The target is a UrcA family protein from Alphaproteobacteria: MFRTLLASVAAVGFAGSAFAGTVFTAELESPVTKAEKIVAAKVLWNCEDTTCTAEMSRKTATVRTCKKVVKKIGKVSEFASASGALSAEELEVCNEAAK

The starting binder is an antibody Fv: VH: QVQLVQSGAEVKKPGSSVKVSCKASGGSLSTKSVSWVRQAPGQGLEWMGGINQLLGATNYAQKFQGRVTITADESSAYMELSSLRSEDTAVYYCATSKTAGRYTYFDYWGQGTLVTVSS VL: DIQMTQSPSTLSASVGDRVTITCRASQNIYSALAWYQQKPGKAPNLLIYKASNLQTGVPSRFSGSGSGTEFTLTISSLQPDDLATYYCQQLDPPSTFGQGTKVEVK

The site spans target strands (Val23, Thr25, Glu27, Leu28, Thr51, Ser77, Glu78, Ala80), loops (including Glu29, Ser30, Asp49, Thr50, Ser81 and Ala82) and helices (including Phe14, Ala88, Glu89, Leu91, Glu92 and Asn95). Binder residues are marked VH or VL and numbered sequentially along each chain, not by an antibody scheme; unmarked residues are the target's. Each trial mutates the incumbent, the best design so far, and is compared with it. All structures and outcomes here are a model's predictions, plausible but untested by experiment.

Q: Should I worry about what VH Thr99→Ser does to binding?

A: No, it is predicted to enhance it. The starting design has no reliable placement on the target, whereas the variant settles with VH Ser99, in CDR-H3, hydrogen-bonded to Glu27. Serine keeps threonine's hydroxyl but lacks its methyl group, which may let it fit a tight spot. The variant becomes the incumbent.

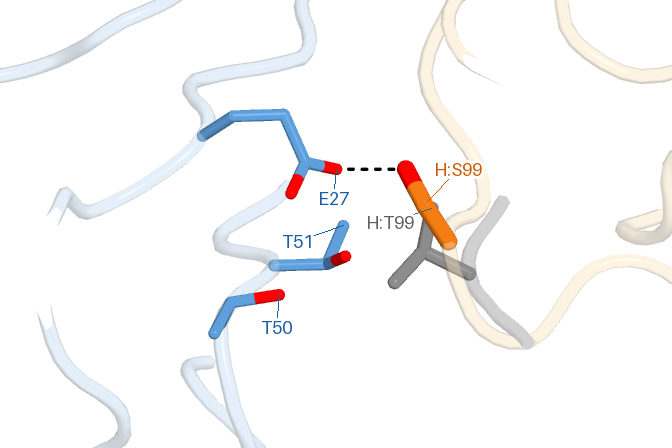
VH Thr99→Ser near Glu27, Thr50 and Thr51, with the old side chain in gray, the new one in orange and target residues in blue. These views use one predicted model apiece and draw its polar contacts as dashes; only those that persist from model to model count as bonds in the text.

Q: Quick question: does VH Leu55→Ile/VL Lys50→Gly make the antibody bind better?

A: No, predicted binding is far worse. In the incumbent, VH Leu55 in CDR-H2 rests against Ser81, while VL Lys50 in CDR-L2 forms a salt bridge with Glu27 and hydrogen bonds to Ser77 and the Leu28 backbone. The variant has no dependable pose. Glycine can replace none of the lysine's side-chain bonds, making it the likelier culprit, though this trial cannot separate the mutations. Neither is kept.

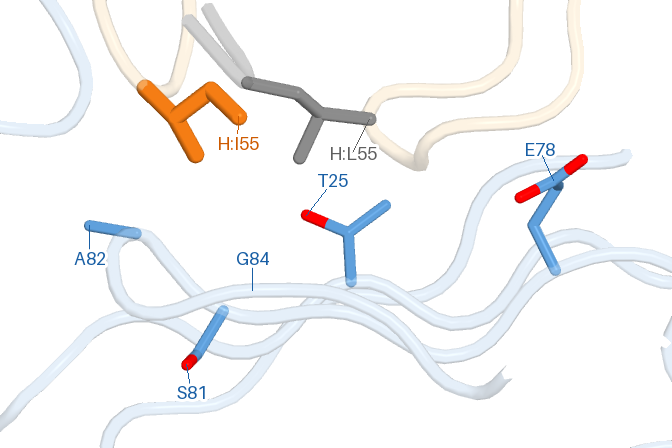
VH Leu55→Ile beside Thr25, Glu78, Ser81, Ala82 and Gly84.

Q: Which direction does binding move with VH Ala100→Pro?

A: Nowhere much; the prediction stays about flat. VH Ala100 in CDR-H3 only grazes Thr25, Glu27 and Thr51. Proline sits against Thr51, and VL Lys50 picks up contact with Thr50. The compact ring seems to be tolerated without adding anything useful, so the incumbent keeps its alanine.

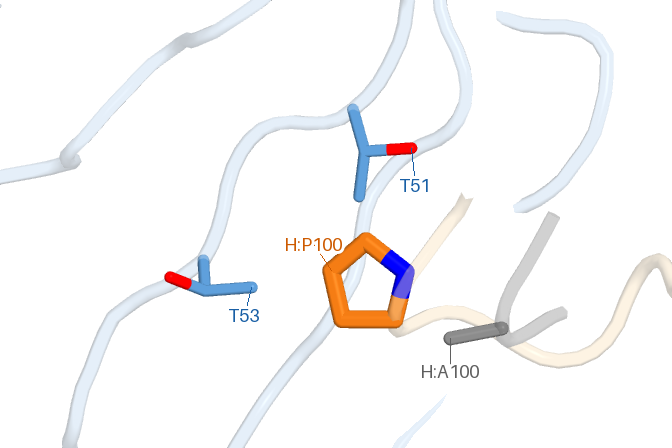
VH Ala100→Pro with Thr51 and Thr53.

Q: Does the VH Ala100→Glu variant enhance binding?

A: No, it is predicted to reduce binding sharply. The alanine's light contacts give way to a complex the model cannot place with confidence. Glutamate brings a longer side chain and a negative charge close to Glu27, so repulsion and crowding are both plausible causes. The mutation is dropped.

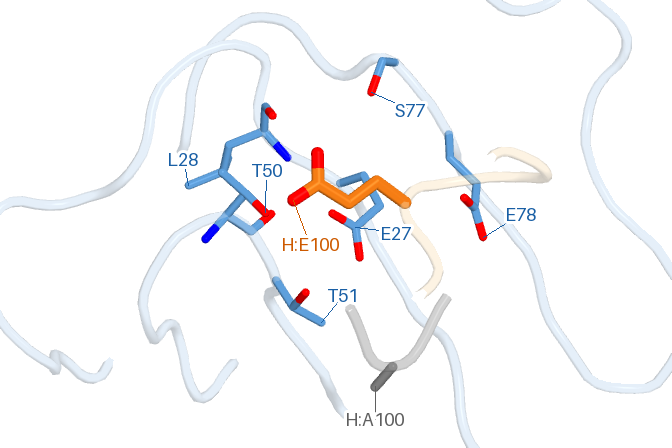
VH Ala100→Glu laid onto the incumbent's pose, among Glu27, Leu28, Thr50, Thr51, Ser77 and Glu78.

Q: Is VH Ala100→Trp any cause for concern?

A: Yes, binding is predicted to worsen. Where alanine brushes Thr25, Glu27 and Thr51, tryptophan yields no settled pose. Together with the proline and glutamate results, this suggests room for only a compact residue, with negative charge perhaps an added cost. Alanine stays.

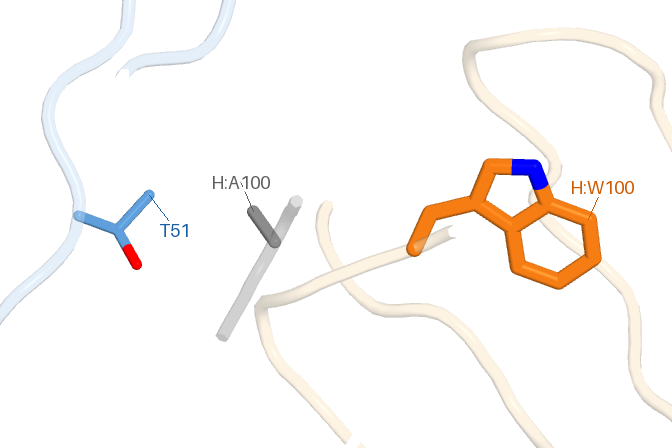
VH Ala100→Trp laid onto the incumbent's pose, next to Thr51.

Q: Does VH Lys98→Tyr/VH Arg102→Lys tighten binding?

A: No, the variant is expected to bind much worse. Both positions lie in CDR-H3. In the incumbent, VH Lys98 makes a salt bridge with Asp49, and VH Arg102 lies against Glu78 and hydrogen-bonds to it through its own backbone. After the change, the placement is uncertain. Tyrosine removes a charge pair, while lysine keeps the charge at VH 102 but alters its shape. Either could contribute, and both are discarded.

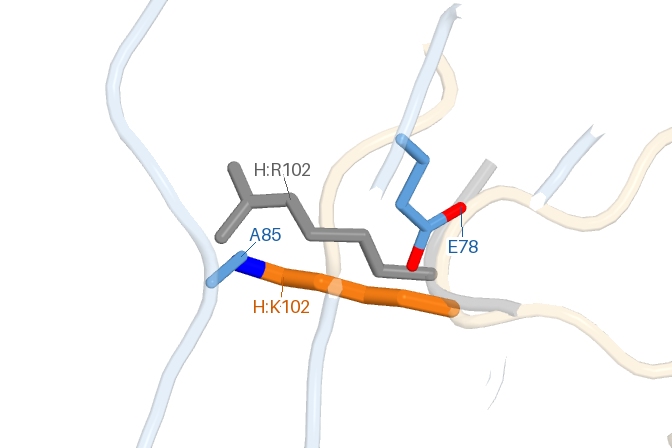
VH Arg102→Lys with Glu78 and Ala85.

Q: Which way does binding go with VH Leu55→Gly/VH Lys98→Leu?

A: Steeply downward, in the prediction. Glycine removes the side chain that touches Ser81, leucine cannot make the salt bridge to Asp49, and no credible pose remains. Both variants that remove VH Lys98 fare badly, hinting that Asp49 needs a positive partner, but each carries a second mutation that could be responsible. The incumbent stands.

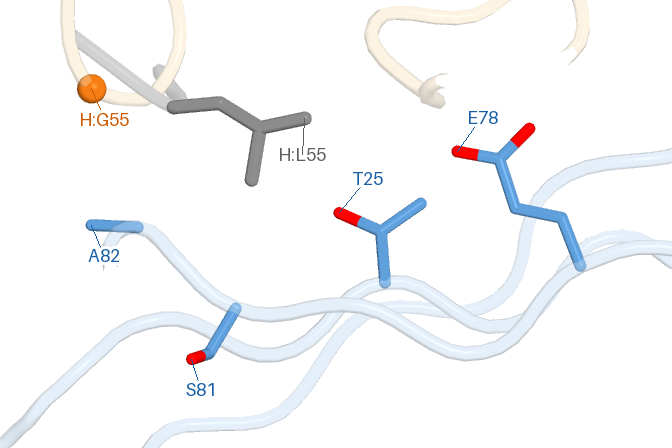
VH Leu55→Gly near Thr25, Glu78, Ser81 and Ala82.

Q: Does the VH Ser99→Arg variant improve binding?

A: No, computed binding falls a long way. Serine hydrogen-bonds to Glu27, and arginine might seem a natural partner for that acid, yet the variant finds no stable placement. The long side chain probably does not fit, and an opposite charge helps little without room for it. Serine is retained.

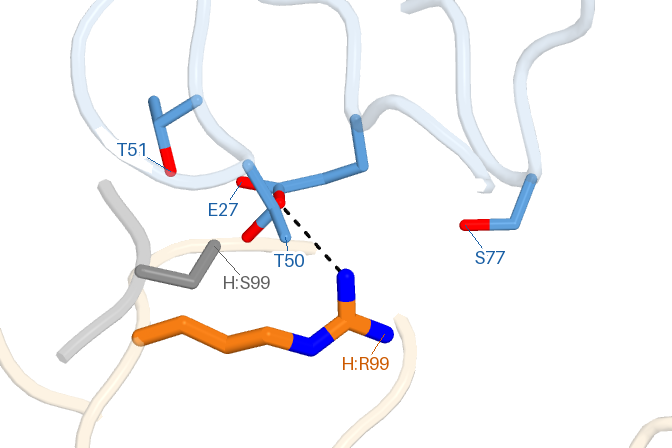
VH Ser99→Arg among Glu27, Thr50, Thr51 and Ser77.

Q: Should I be uneasy about VL Tyr49→Leu?

A: Yes, the model predicts weaker binding. Although it is a framework residue, VL Tyr49 hydrogen-bonds to Asp49 and leans on Thr50 in the incumbent. With leucine, the pose becomes unreliable. Leucine has neither the hydroxyl nor the flat ring, and losing them likely loosens the hold on this target loop. The tyrosine stays.

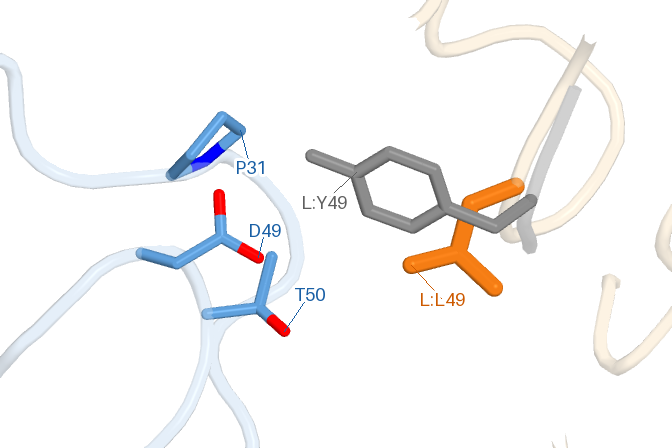
VL Tyr49→Leu laid onto the incumbent's pose, with Pro31, Asp49 and Thr50.

Q: Briefly, does VH Ser99→Tyr give a better binder?

A: No, it is predicted to bind worse. Tyrosine also has a hydroxyl, but holds it at the far end of a large ring, and the pose in which serine bonds to Glu27 is no longer convincingly found. Threonine, arginine and tyrosine all trail serine here, which points to size as the constraint. The incumbent is unchanged.

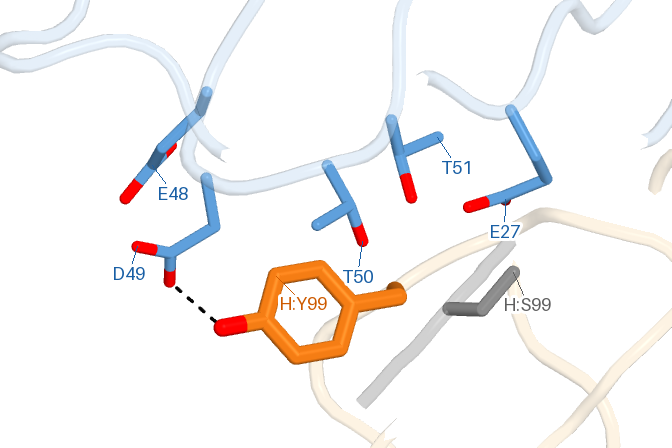
VH Ser99→Tyr near Glu27, Glu48, Asp49, Thr50 and Thr51.

Q: Where does binding head with VH Gly56→Met/VL Ser31→Lys?

A: Upward, according to the model. VH 56 in CDR-H2 has no persistent target contact as glycine or methionine. In CDR-L1, VL Ser31 has none either, but lysine reaches Glu29 and lies against it. Its neighbors engage too: VL Tyr30 hydrogen-bonds to Glu29, and VL Asn28 touches Ala88 and hydrogen-bonds to Glu89. In exchange, VH Arg102 stops packing against Glu78 and VL Lys50 loses its bond to Ser77.

A positive side chain may help draw CDR-L1 onto this acidic surface, though an indirect effect of the methionine cannot be excluded. Both mutations enter the incumbent.

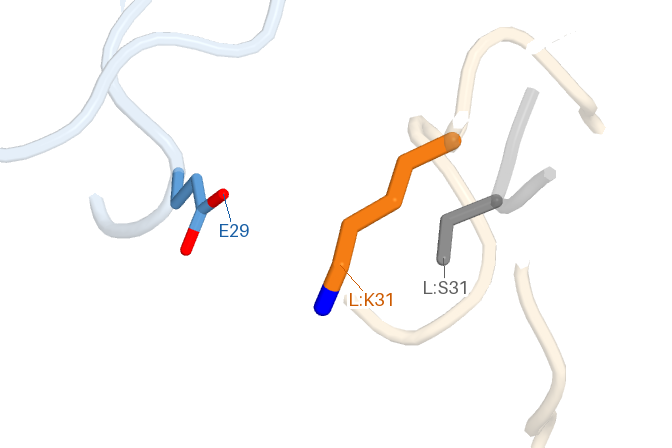
VL Ser31→Lys beside Glu29.

Q: Does the VH Tyr103→Phe/VH Tyr105→Arg variant strengthen binding?

A: Yes, it is predicted to do so. Both mutations are in CDR-H3. VH Phe103 keeps the tyrosine's backbone hydrogen bond and packing with Glu78, and adds contact with Ala85, a nonpolar neighbor suited to a ring without a hydroxyl. VH Tyr105 hydrogen-bonds to Glu27 and Thr50; arginine gives up the first bond, keeps the second and forms a salt bridge with Asp49.

VH Lys98 loses its own bridge to Asp49, so that acid in effect changes partners. VL Lys50 regains its bond to Ser77 and touches Glu29, while losing a hydrogen bond to Thr50. The gain cannot be assigned to one mutation, and both are carried forward.

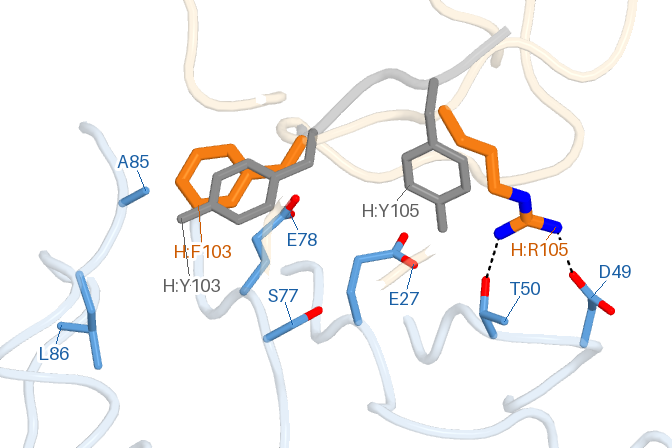
VH Tyr103→Phe/VH Tyr105→Arg among Glu27, Asp49, Thr50, Ser77, Glu78, Ala85 and Leu86.

Q: Should I worry about the effect of VH Leu55→Phe?

A: No, predicted binding improves. In the incumbent, VH Leu55 now covers Val23, Thr25 and Ser81. Phenylalanine keeps these contacts and extends to Ala82, probably because a broad ring covers this patch of small, uncharged side chains more fully. The design comes out ahead even though VH Ser99 loses its hydrogen bond to Glu27. It becomes the incumbent.

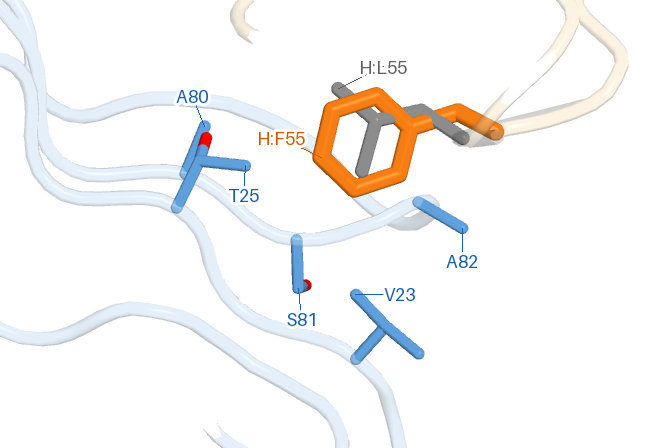
VH Leu55→Phe with Val23, Thr25, Ala80, Ser81 and Ala82.

Q: Quickly, does VH Leu54→Ile/VH Arg102→Phe make binding stronger?

A: No, the computed binding is weaker. VH Leu54 in CDR-H2 nestles against Phe14 and Val23, whereas isoleucine only skims Val23 and Thr25. VH Phe102 preserves the arginine's backbone hydrogen bond to Glu78 and its contact with Ala80. Elsewhere, VH Phe55 gains Ala80 and VL Asn28 stops packing against Glu89. Isoleucine branches closer to the backbone and may fall short of Phe14, but losing a positive charge near Glu78 could also matter. Neither mutation is kept.

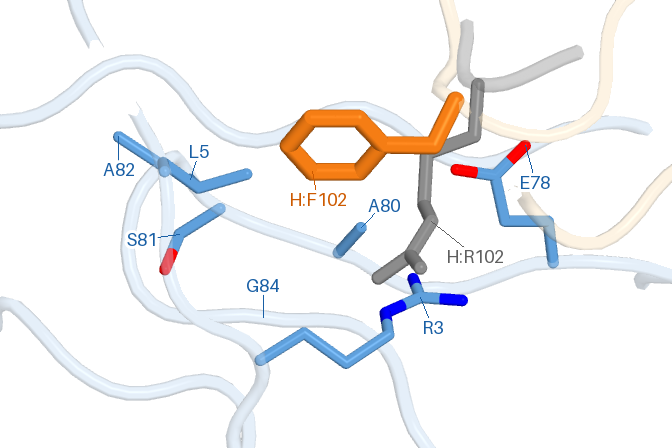
VH Arg102→Phe near Arg3, Leu5, Glu78, Ala80, Ser81, Ala82 and Gly84.

Q: In which direction does VL Asp92→His shift binding?

A: Far downward, as modelled. Neither aspartate nor histidine at this CDR-L3 position touches the target consistently, so direct contacts do not explain the drop. The losses appear in CDR-L1: VL Asn28 gives up its packing against Glu89 and its hydrogen bond to Glu92, and VL Lys31 leaves Glu29. Only VL Tyr49 gains a contact, with Thr50. The aspartate may help hold CDR-L1 in position, and it is retained.

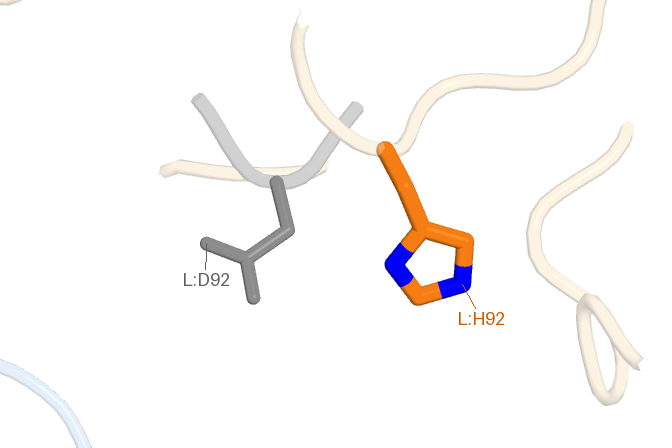
VL Asp92→His, with no target residue close enough to be drawn.

The best design overall carries VH Leu55→Phe/Gly56→Met/Thr99→Ser/Tyr103→Phe/Tyr105→Arg and VL Ser31→Lys. It has a confidently modelled interface and is predicted to bind far better than the start.

Its sequence is: VH: QVQLVQSGAEVKKPGSSVKVSCKASGGSLSTKSVSWVRQAPGQGLEWMGGINQLFMATNYAQKFQGRVTITADESSAYMELSSLRSEDTAVYYCATSKSAGRFTRFDYWGQGTLVTVSS VL: DIQMTQSPSTLSASVGDRVTITCRASQNIYKALAWYQQKPGKAPNLLIYKASNLQTGVPSRFSGSGSGTEFTLTISSLQPDDLATYYCQQLDPPSTFGQGTKVEVK

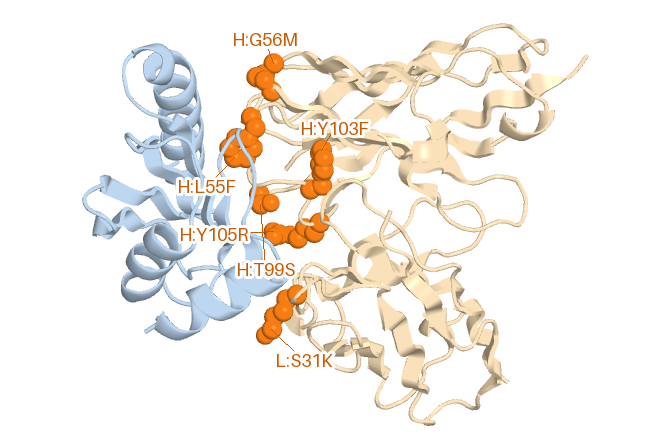
The final complex, with the target in pale blue, the binder in pale orange and side chains that differ from the start as orange spheres.

For this largely acidic site, the predictions favor positive side chains where they have room to reach: VL Lys50 at Glu27, VH Arg105 at Asp49 and VL Lys31 against Glu29. On the uncharged patch from Phe14 and Val23 to Ala82, they favor hydrophobic cover, with leucine at VH 54 and phenylalanine at VH 55. CDR-H3 attaches through the backbone of VH Ala100, VH Gly101 and VH Arg102, bonding to Thr51, Glu27 and Glu78 respectively, and appears to need compact residues at VH 99 and VH 100.

The light chain also supplies hydrogen-bonding side chains. VL Tyr30 bonds to Glu29 and Asn95 while lying against Ala88, Leu91 and Glu92, VL Asn28 bonds to Glu92, and VL Asn53 bonds to Ser30 and the Glu29 backbone. The predictions argue against bulk at VH 99 or VH 100, an acid at VH 100, and stripping away side chains that pair with the target's acids. They also favor keeping VL Tyr49 and VL Asp92, the latter seeming to matter without touching the target.